# Fitting a helical minibinder to a loop-rich site on a GH26 domain

A surface built mostly from polar loops is a difficult one to bind. Its polar groups already have water as a partner, so a binder has to replace those hydrogen bonds, complement the charges and cover what nonpolar surface there is. The site studied here, on a GH26 domain-containing protein from Actinomycetes, mixed serine, glycine and asparagine with lysine, aspartate and a few hydrophobic side chains. All structures and binding effects described below were computed, not measured.

Target sequence: MKSRRTALLIAFGMVVASGITAEADAAVWVGASTGANAAGWSGAQSDIGGGKLTYRRSFDPTLRSSDKANWRAAGSRHWYSAKPINNDIRGYIDGKYDAELRALAKDLPAGTIFTVYHEPEDNMSGATFNKVMRKTVAVVKAANPGVQVWYAAMAYQWKTNSKGNVGTSAGWIDAARAADGVSLDIYASPGNAVKIQDDKGFKRWWDLIKVPSGKPWGISERGISASHGEEKRIAILKDDWAFARERGAHHFLYWQNNNDGQWMLTTDSERAAFRAIAAQGRQR

Starting minibinder, 91 residues: MALADLPPAEQVRRALDALRRRFPEITDELAERYIDAAPEIDPGDIMAHVFRRLFRKGFLSQDDYNRFLRRVAALGGTSDAVVRVAASLFD

The predicted pose of the binder on its target:
């Protein structure tokens, strides 16, 4: 009792103090998912970042990026999402694009997240996506071990196991286990003002993919429809941020795309709310 | 009987019947997938997803998408508002 109980109390006190310090230093990268060009990122940084956004997610319809000069946006880390030309999934799996993928991977800065076929649940089976993921990991990691390969899932499709949606988790979980991390595109659609933590798609994805995969996780796209109104949008944003921090998300990215005005944060109060979140985000 | 009083699958069917007169890209197979997702997925959420998909695929113009969003907001931004607007936007 004397030495064990005394040592446990002292060690527990030290661990609690260290845990509090670690929680204060633990940070979620806060950023935005924008279009392919730098103007979309600059707009998001100005409007919702206050200079504090540190993670840019960009998109290209092909494996040949037209925006390489903007991959190294000052003070930000990069997530690059792309697809093979003409959505040739079979050719991709069969190695038709291996040389192009290898060249792209070599050009990506170390620390970049790369995703091919984001939101695959809307477009292919889990078995097919597992083949896509394994091809991607094999080629990208061989070409540039500093690049992370992540699975960006679509929360809507995880709301049910019906045949018209994800079906079963089997192929999807295999892909997740091959990836470096798993992330979720999740939207509070018109008529559905749901916090991330209460979303059916998030909860099922968490239980069927995130937890069983054991991988780091994040929010790769968050949008809250303007149809919910300013006050509710801000309340949801604050709850989502607190939840992301509590659950140890790697990143929290808002969908601030100029070509899709439903989701953009446009009022002074909305923008100020996200700037406050961005100021709390991981900076280094 | 108000649209909101119908079973969830019937709400989705009614809204899709109205949309399919304009958007033949919503095939019988695709429409049945949306209908089969109710009630596990709320009808308003289904119809919002349908509109977003039509827009992202290039079948729905920006002006019509904005009109959908404005009318939903004008009716209180509820799930019932989404379904009602989806059923009537192109009457």
């Amino acid at each position: 009792m004397k030495s064990r109980r005394t040592a446990l109390l002292i060690a527990f006190g030290m661990v609690v103090a260290s845990g509090i310090t670690a929680e204060a230093d633990a940070a979620v990268w806060v950023g935005a998912s924008t279009g392919a060009n730098a103007a979309g990122w600059s707009g998001a940084q100005s409007d919702i970042g206050g200079g504090k956004l540190t993670y840019r997610r960009s998109f290209d319809p092909t494996l040949r990026s037209s925006d390489k000069a903007n991959w190294r946006a000052a003070g930000s880390r990069h997530w690059y999402s792309a697809k093979p030309i003409n959505n040739d999934i079979r050719g991709y799996i069969d190695g038709k694009y291996d040389a192009e993928l290898r060249a792209l991977a070599k050009d990506l800065p170390a620390g970049t997240i790369f995703t091919v076929y984001h939101e695959p649940e809307d477009n292919m089976s889990g078995a097919t996506f597992n083949k896509v993921m394994r091809k991607t990991v094999a080629v990208v990691k061989a070409a540039n071990p500093g690049v992370q390969v992540w699975y960006a899932a679509m929360a809507y499709q995880w709301k049910t196991n019906s045949k018209g949606n994800v079906g079963t988790s089997a192929g999807w979980i295999d892909a997740a286990r091959a990836a470096d991390g798993v992330s979720l595109d999740i939207y509070a659609s018109p008529g559905n003002a749901v916090k991330i933590q209460d979303d059916k798609g998030f909860k099922r994805w968490w239980d069927l993919i995130k937890v069983p995969s054991g991988k780091p996780w994040g929010i790769s796209e968050r949008g809250i429809s303007a149809s919910h109104g300013e006050e509710k949008r801000i309340a949801i944003l604050k709850d989502d941020w607190a939840f992301a921090r509590e659950r140890g998300a790697h990143h929290f990215l808002y969908w601030q795309n100029n070509n899709d005005g439903q989701w953009m944060l446009t009022t002074d109060s909305e923008r100020a709310a996200f700037r406050a979140i961005a100021a709390q985000g991981r900076q280094r | 009987m108000a649209l909101a009083d119908l079973p969830p699958a019937e709400q989705v069917r009614r809204a899709l019947d109205a949309l399919r007169r304009r958007f033949p890209e919503i095939t019988d197979e695709l429409a049945e997938r949306y209908i089969d997702a109710a009630p596990e997925i709320d009808p308003g959420d289904i119809m919002a997803h349908v509109f977003r998909r039509l827009f992202r695929k290039g079948f729905l113009s920006q002006d019509d998408y904005n009109r959908f969003l404005r009318r939903v907001a004008a009716l209180g931004g509820t799930s019932d508002a989404v379904v009602r607007v989806a059923a009537s936007l192109f009457d």

The third helix of the binder supplied much of the starting interface, with help from neighboring helices and loops. Each variant was made from the working design, the best one up to that point, and compared with it. Below, residues numbered up to 91 are the binder's, and those with higher numbers are the target's.

## 1. Position 41

Leucine in place of Ile41 came out behind in the prediction. Both side chains lay against the target's Tyr156, Lys159 and Thr160, so the contacts did not explain the difference. Isoleucine branches closer to the backbone, which may have suited this binder loop better.

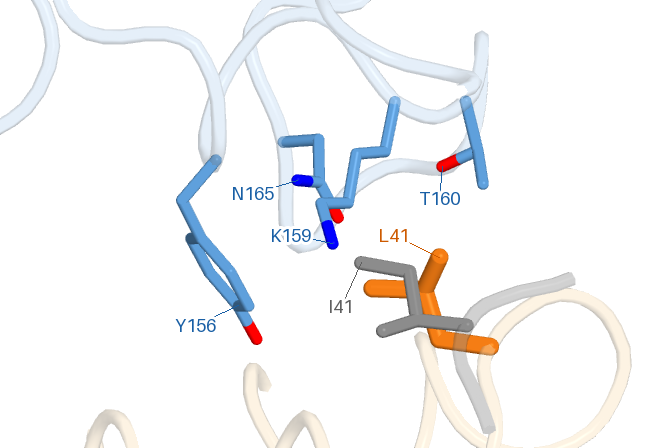
Leucine in place of Ile41 near Tyr156, Lys159 and Thr160, with the old side chain gray, the new one orange and target residues blue. These views use one predicted model apiece and draw its polar contacts as dashes; the text goes by what most predictions agree on, which may be fewer bonds.

## 2. Position 45

Serine in place of Asp45 had a negative predicted effect. From helix 3, the aspartate had formed a salt bridge with the target's Lys159 and a hydrogen bond with Asn192. The short, neutral serine made neither and only grazed the surface. A new salt bridge between the binder's Arg56 and the target's Asp260 apparently did not compensate.

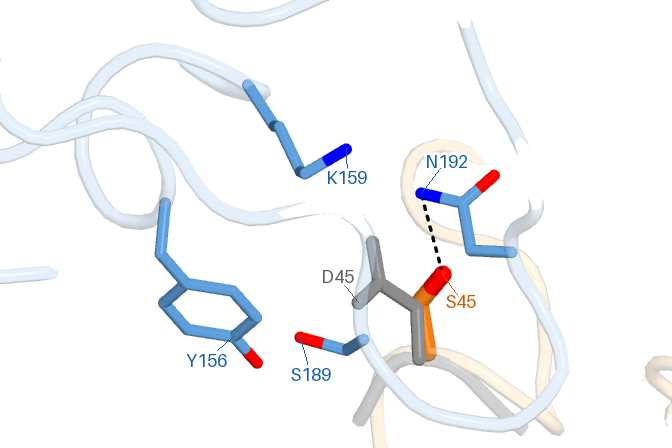
Serine in place of Asp45, with the target's Tyr156, Lys159 and Asn192.

## 3. Positions 41 and 45

Phenylalanine in place of Ile41, combined with glutamate in place of Asp45, scored far below the working design. The binder could not be placed reliably, leaving no new contacts to interpret. Both substitutions enlarged residues that met the target's Lys159, so crowding was plausible, but this variant could not separate their effects.

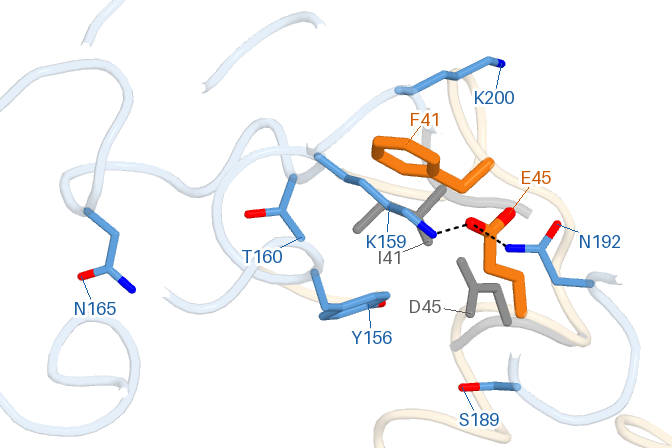
Phenylalanine in place of Ile41 and glutamate in place of Asp45, near the target's Tyr156, Lys159 and Asn192.

## 4. Position 48

With serine in place of Ala48, the variant came out ahead in the prediction. The alanine, in helix 3, had only brushed the target's Ser189 and Pro190, whereas the serine hydrogen-bonded to the Pro190 backbone. The added hydroxyl probably helped by satisfying a backbone carbonyl while demanding little extra room. Ser48 entered the working design.

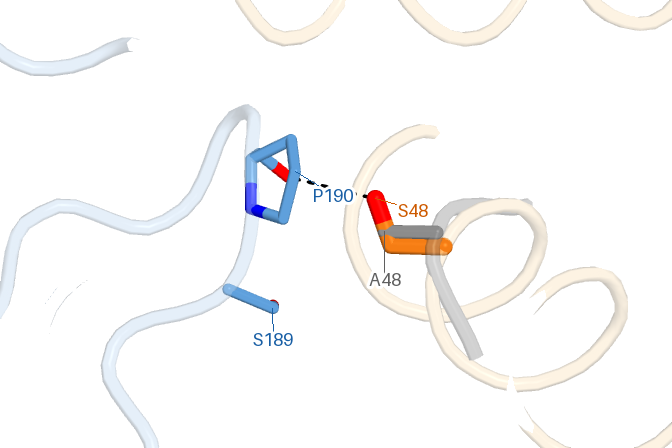
Serine in place of Ala48, beside the target's Ser189 and Pro190.

## 5. Positions 41 and 49

The predicted effect of tryptophan in place of Ile41 and valine in place of His49 was strongly negative. Both original residues had rested against the target's Tyr156, and the variant had no dependable bound orientation. Added bulk at 41, the lost ring at 49, or both could have been responsible.

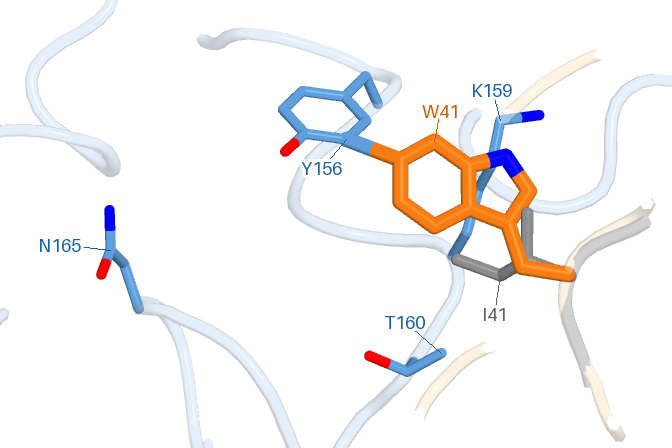
Tryptophan in place of Ile41, with the target's Tyr156, Lys159 and Thr160.

## 6. Positions 45 and 62

Glutamine in place of Asp45, together with serine in place of Gln62, scored below the working design. Gln45 hydrogen-bonded to the target's Lys159 and Asn192 but lacked the aspartate's salt bridge and its hydrogen bond to Ser189. In helix 4, Ser62 gave up a marginal contact with the target's Asn259, and the binder's Tyr65 lost its hydrogen bond to Gln262. The cost could not be apportioned from this variant alone.

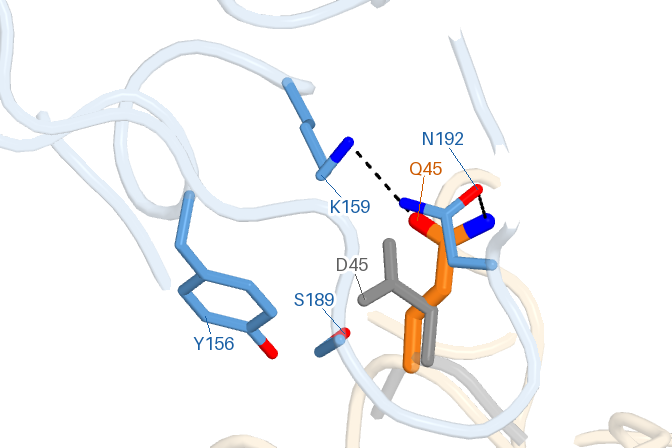
Glutamine in place of Asp45, near the target's Lys159, Ser189 and Asn192.

## 7. Position 49

Valine in place of His49, on its own, came out far behind in the prediction. Valine still met the target's Tyr156, but the binder's Arg52 lost its hydrogen bond to Tyr187. A flat, polar ring may fit here better than a short, branched side chain, which also favors helices less, although the contacts hardly accounted for so large a drop. Since valine was this costly alone, variant 5 gave no verdict on tryptophan at 41.

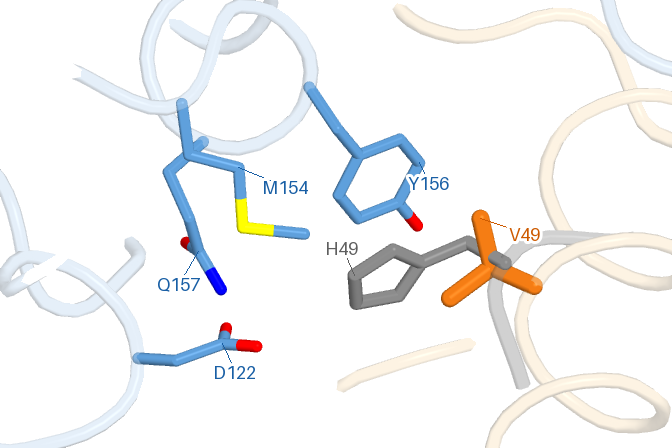
Valine in place of His49, with the target's Asp122, Met154 and Tyr156.

## 8. Position 45

As a single substitution, glutamine in place of Asp45 had a negative predicted effect. The amide again hydrogen-bonded to the target's Lys159 and Asn192, while the salt bridge and the bond to Ser189 disappeared. Neutral hydrogen bonding seemed a poor replacement for a charge pair. This substitution could by itself account for the setback in variant 6.

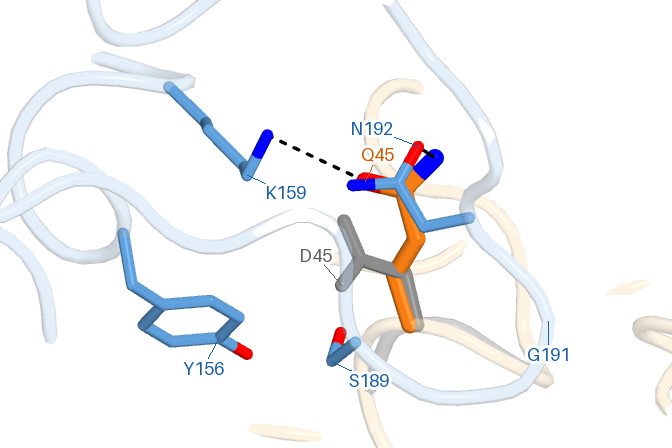
Glutamine in place of Asp45, among the target's Tyr156, Lys159, Ser189 and Asn192.

## 9. Position 46

Leucine in place of Ile46 scored below the working design. Either residue made only glancing contact with the target's Tyr156, so the interface offered no explanation. The change in shape may have affected how helix 3 sat within the binder.

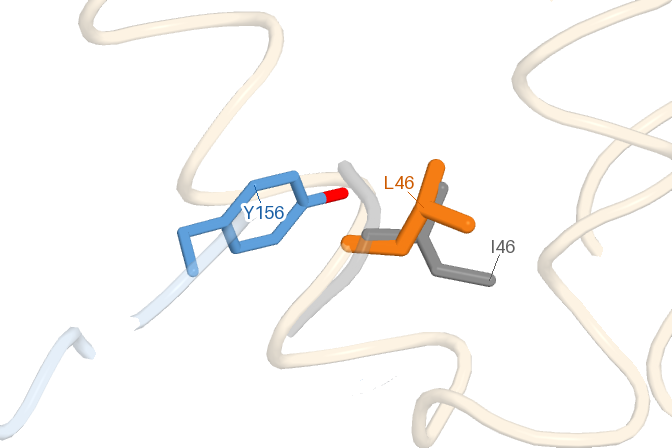
Leucine in place of Ile46, near the target's Tyr156.

## 10. Position 77

For alanine in place of Gly77, the predicted effect was positive. This binder loop kept its backbone-to-backbone hydrogen bond with the target's Gly191, and the alanine added a contact with Ser227. The methyl group likely filled a small space without displacing the backbone, and may also have made the loop less flexible. Ala77 was carried forward alongside Ser48.

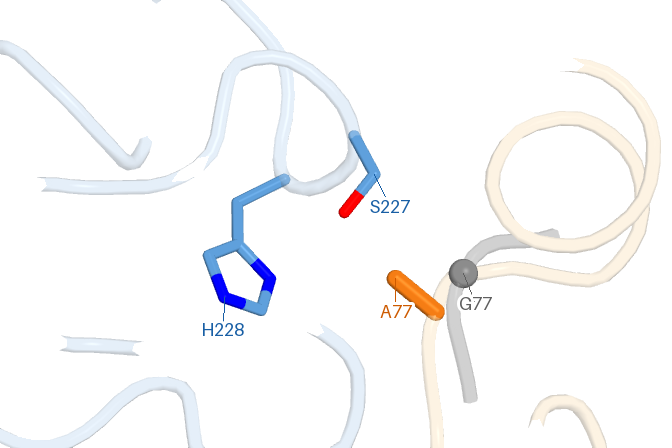
Alanine in place of Gly77, with the target's Ser227 and His228.

## 11. Position 45

Glutamate in place of Asp45 came out about level in the prediction. It preserved the salt bridge to the target's Lys159 and the hydrogen bond to Asn192, but lost the bond to Ser189 and came close to the like-charged Asp199. Set beside serine and glutamine, this suggested that charge mattered more than length. It also cast suspicion on the phenylalanine in variant 3, though that had been tested in an earlier design. Asp45 stayed.

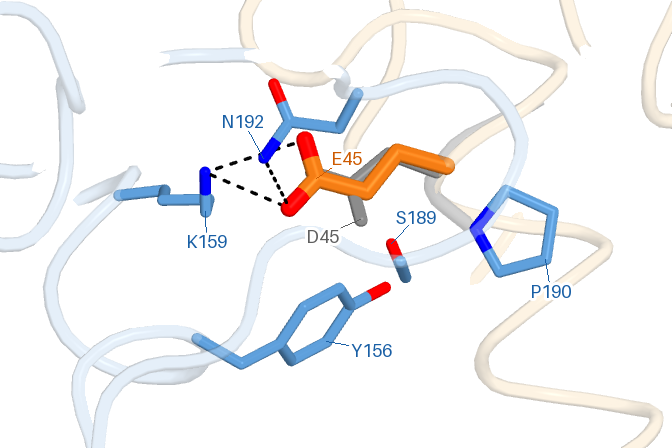
Glutamate in place of Asp45, near the target's Lys159, Ser189 and Asn192.

## 12. Position 45

Serine in place of Asp45, now in the design carrying Ser48 and Ala77, scored below the working design. Only faint contacts remained where the aspartate had bonded to the target's Lys159, Ser189 and Asn192. The binder's Arg53 also lost its salt bridge to the target's Asp122. The improvements elsewhere had apparently not made the carboxylate dispensable.

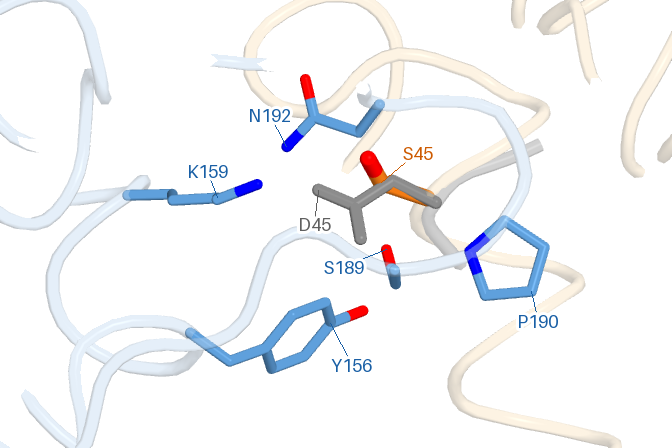
Serine in place of Asp45, with the target's Lys159, Ser189, Pro190 and Asn192.

## 13. Position 82

Alanine in place of Val82 left the prediction essentially unchanged. The smaller side chain in helix 5 largely withdrew from the target's Pro190, and the binder's Tyr65 lost its hydrogen bond to Gln262. Meanwhile the binder's Phe55 and Arg56 reached the target's Asp260, the arginine through a salt bridge. These gains and losses may have cancelled, and Val82 was retained.

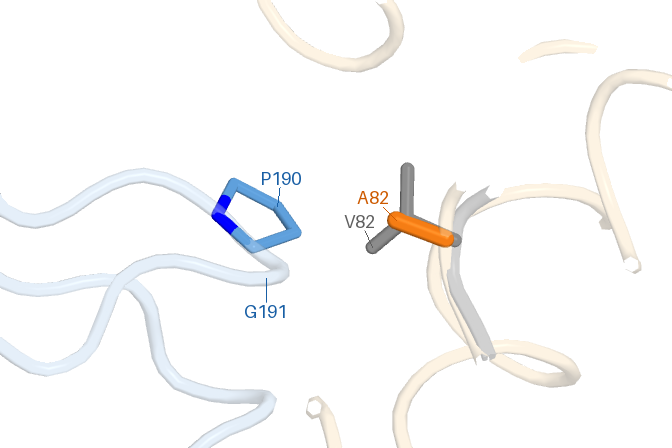
Alanine in place of Val82, beside the target's Pro190 and Gly191.

## 14. Positions 52 and 78

Tryptophan in place of Arg52, paired with serine in place of Thr78, scored above the working design. The arginine had lain against the target's Tyr187 and Trp263 and formed a salt bridge with Asp260. The tryptophan settled against Met154 instead, and the binder's Phe55 gained contact with Asp260. Position 78, in a loop, only skimmed the target's Gly191 before and after.

Covering a methionine with a large aromatic ring could plausibly outweigh a salt bridge, but neither substitution was tested alone, so the gain belonged to the pair. Both joined the working design.

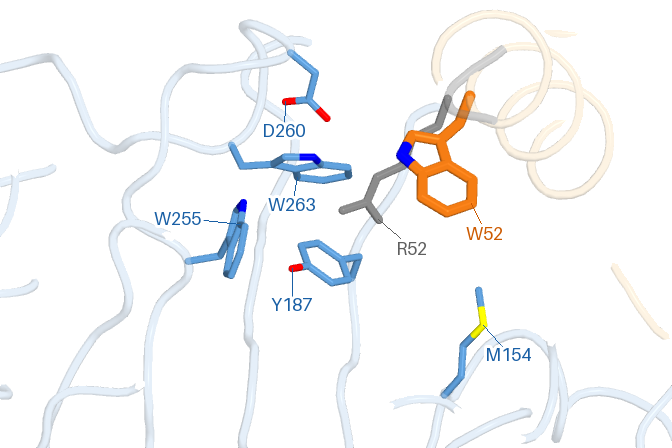
Tryptophan in place of Arg52, with the target's Met154, Tyr187, Asp260 and Trp263.

## 15. Position 33

Asparagine in place of Arg33 made no appreciable difference to the prediction. Both residues, in helix 2, touched the target's Gly164, although the binder's Ala77 lost contact with His228 in the variant. The arginine had formed no salt bridge with the target, which may be why its charge was not missed. Arg33 remained.

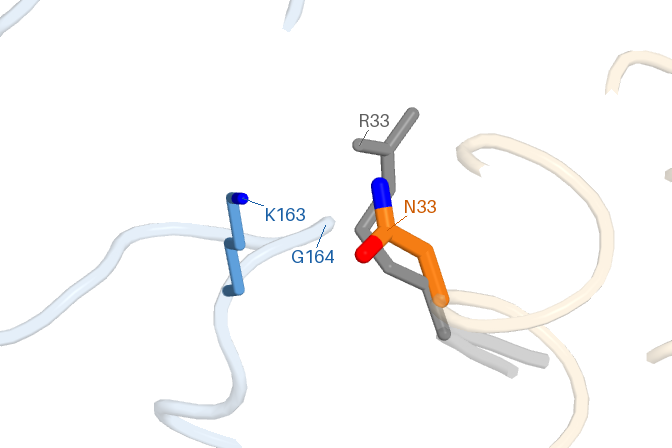
Asparagine in place of Arg33, near the target's Lys163 and Gly164.

## 16. Positions 55 and 77

Leucine in place of Phe55, with lysine in place of Ala77, came out far behind in the prediction. Leu55 retained little of the phenylalanine's contact with the target's Asp260. Lys77 still met Ser227 and His228, but its backbone hydrogen bond to Gly191 was gone, as was the contact between the binder's Ala73 and Ser227. The long lysine may have pushed the loop out of position, though the leucine could also have contributed.

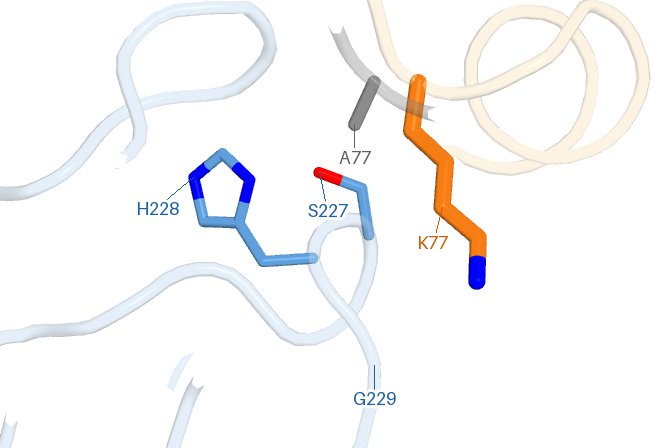
Lysine in place of Ala77, with the target's Ser227, His228 and Gly229.

## The resulting design

The best design overall was variant 14, which carried serine in place of Ala48, tryptophan in place of Arg52, alanine in place of Gly77 and serine in place of Thr78. It scored far above the starting design, and its interface was predicted with confidence.

Final sequence: MALADLPPAEQVRRALDALRRRFPEITDELAERYIDAAPEIDPGDIMSHVFWRLFRKGFLSQDDYNRFLRRVAALGASSDAVVRVAASLFD

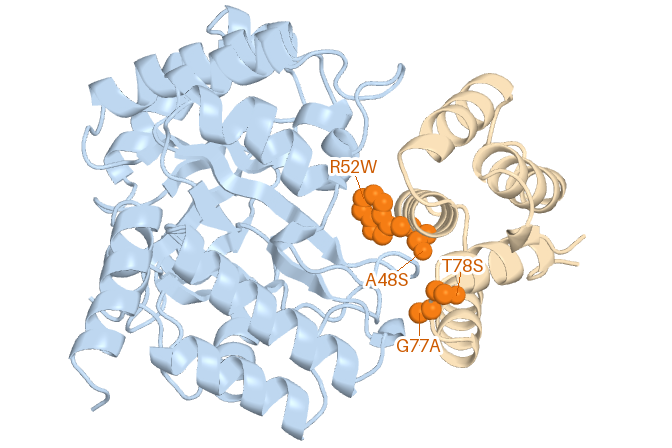
The whole final complex, with the target pale blue, the binder pale orange and side chains that differ from the start as orange spheres.

## What the predictions favored at this site

Helix 3 carried the core of the modelled interface. The predictions favored a carboxylate at binder position 45 facing the target's Lys159, a small hydrogen-bond donor at 48 for the Pro190 backbone, and histidine at 49 against Tyr156. Tryptophan at 52 against Met154 was favored in combination with serine at 78. In the loops, isoleucine suited position 41, and alanine at 77 reached Ser227 while preserving the backbone bond to Gly191.

The binder's Glu40, Arg53 and Tyr65 made polar contacts with the target's Thr160, Asp122 and Gln262 respectively, but were never varied. Positions 33 and 82 each tolerated a smaller residue.

The predictions argued against neutral residues at 45, valine at 49, and leucine at either 41 or 46. Aromatic residues at 41, lysine at 77 and leucine at 55 appeared only in poorly performing pairs, so they warrant caution without being individually ruled out.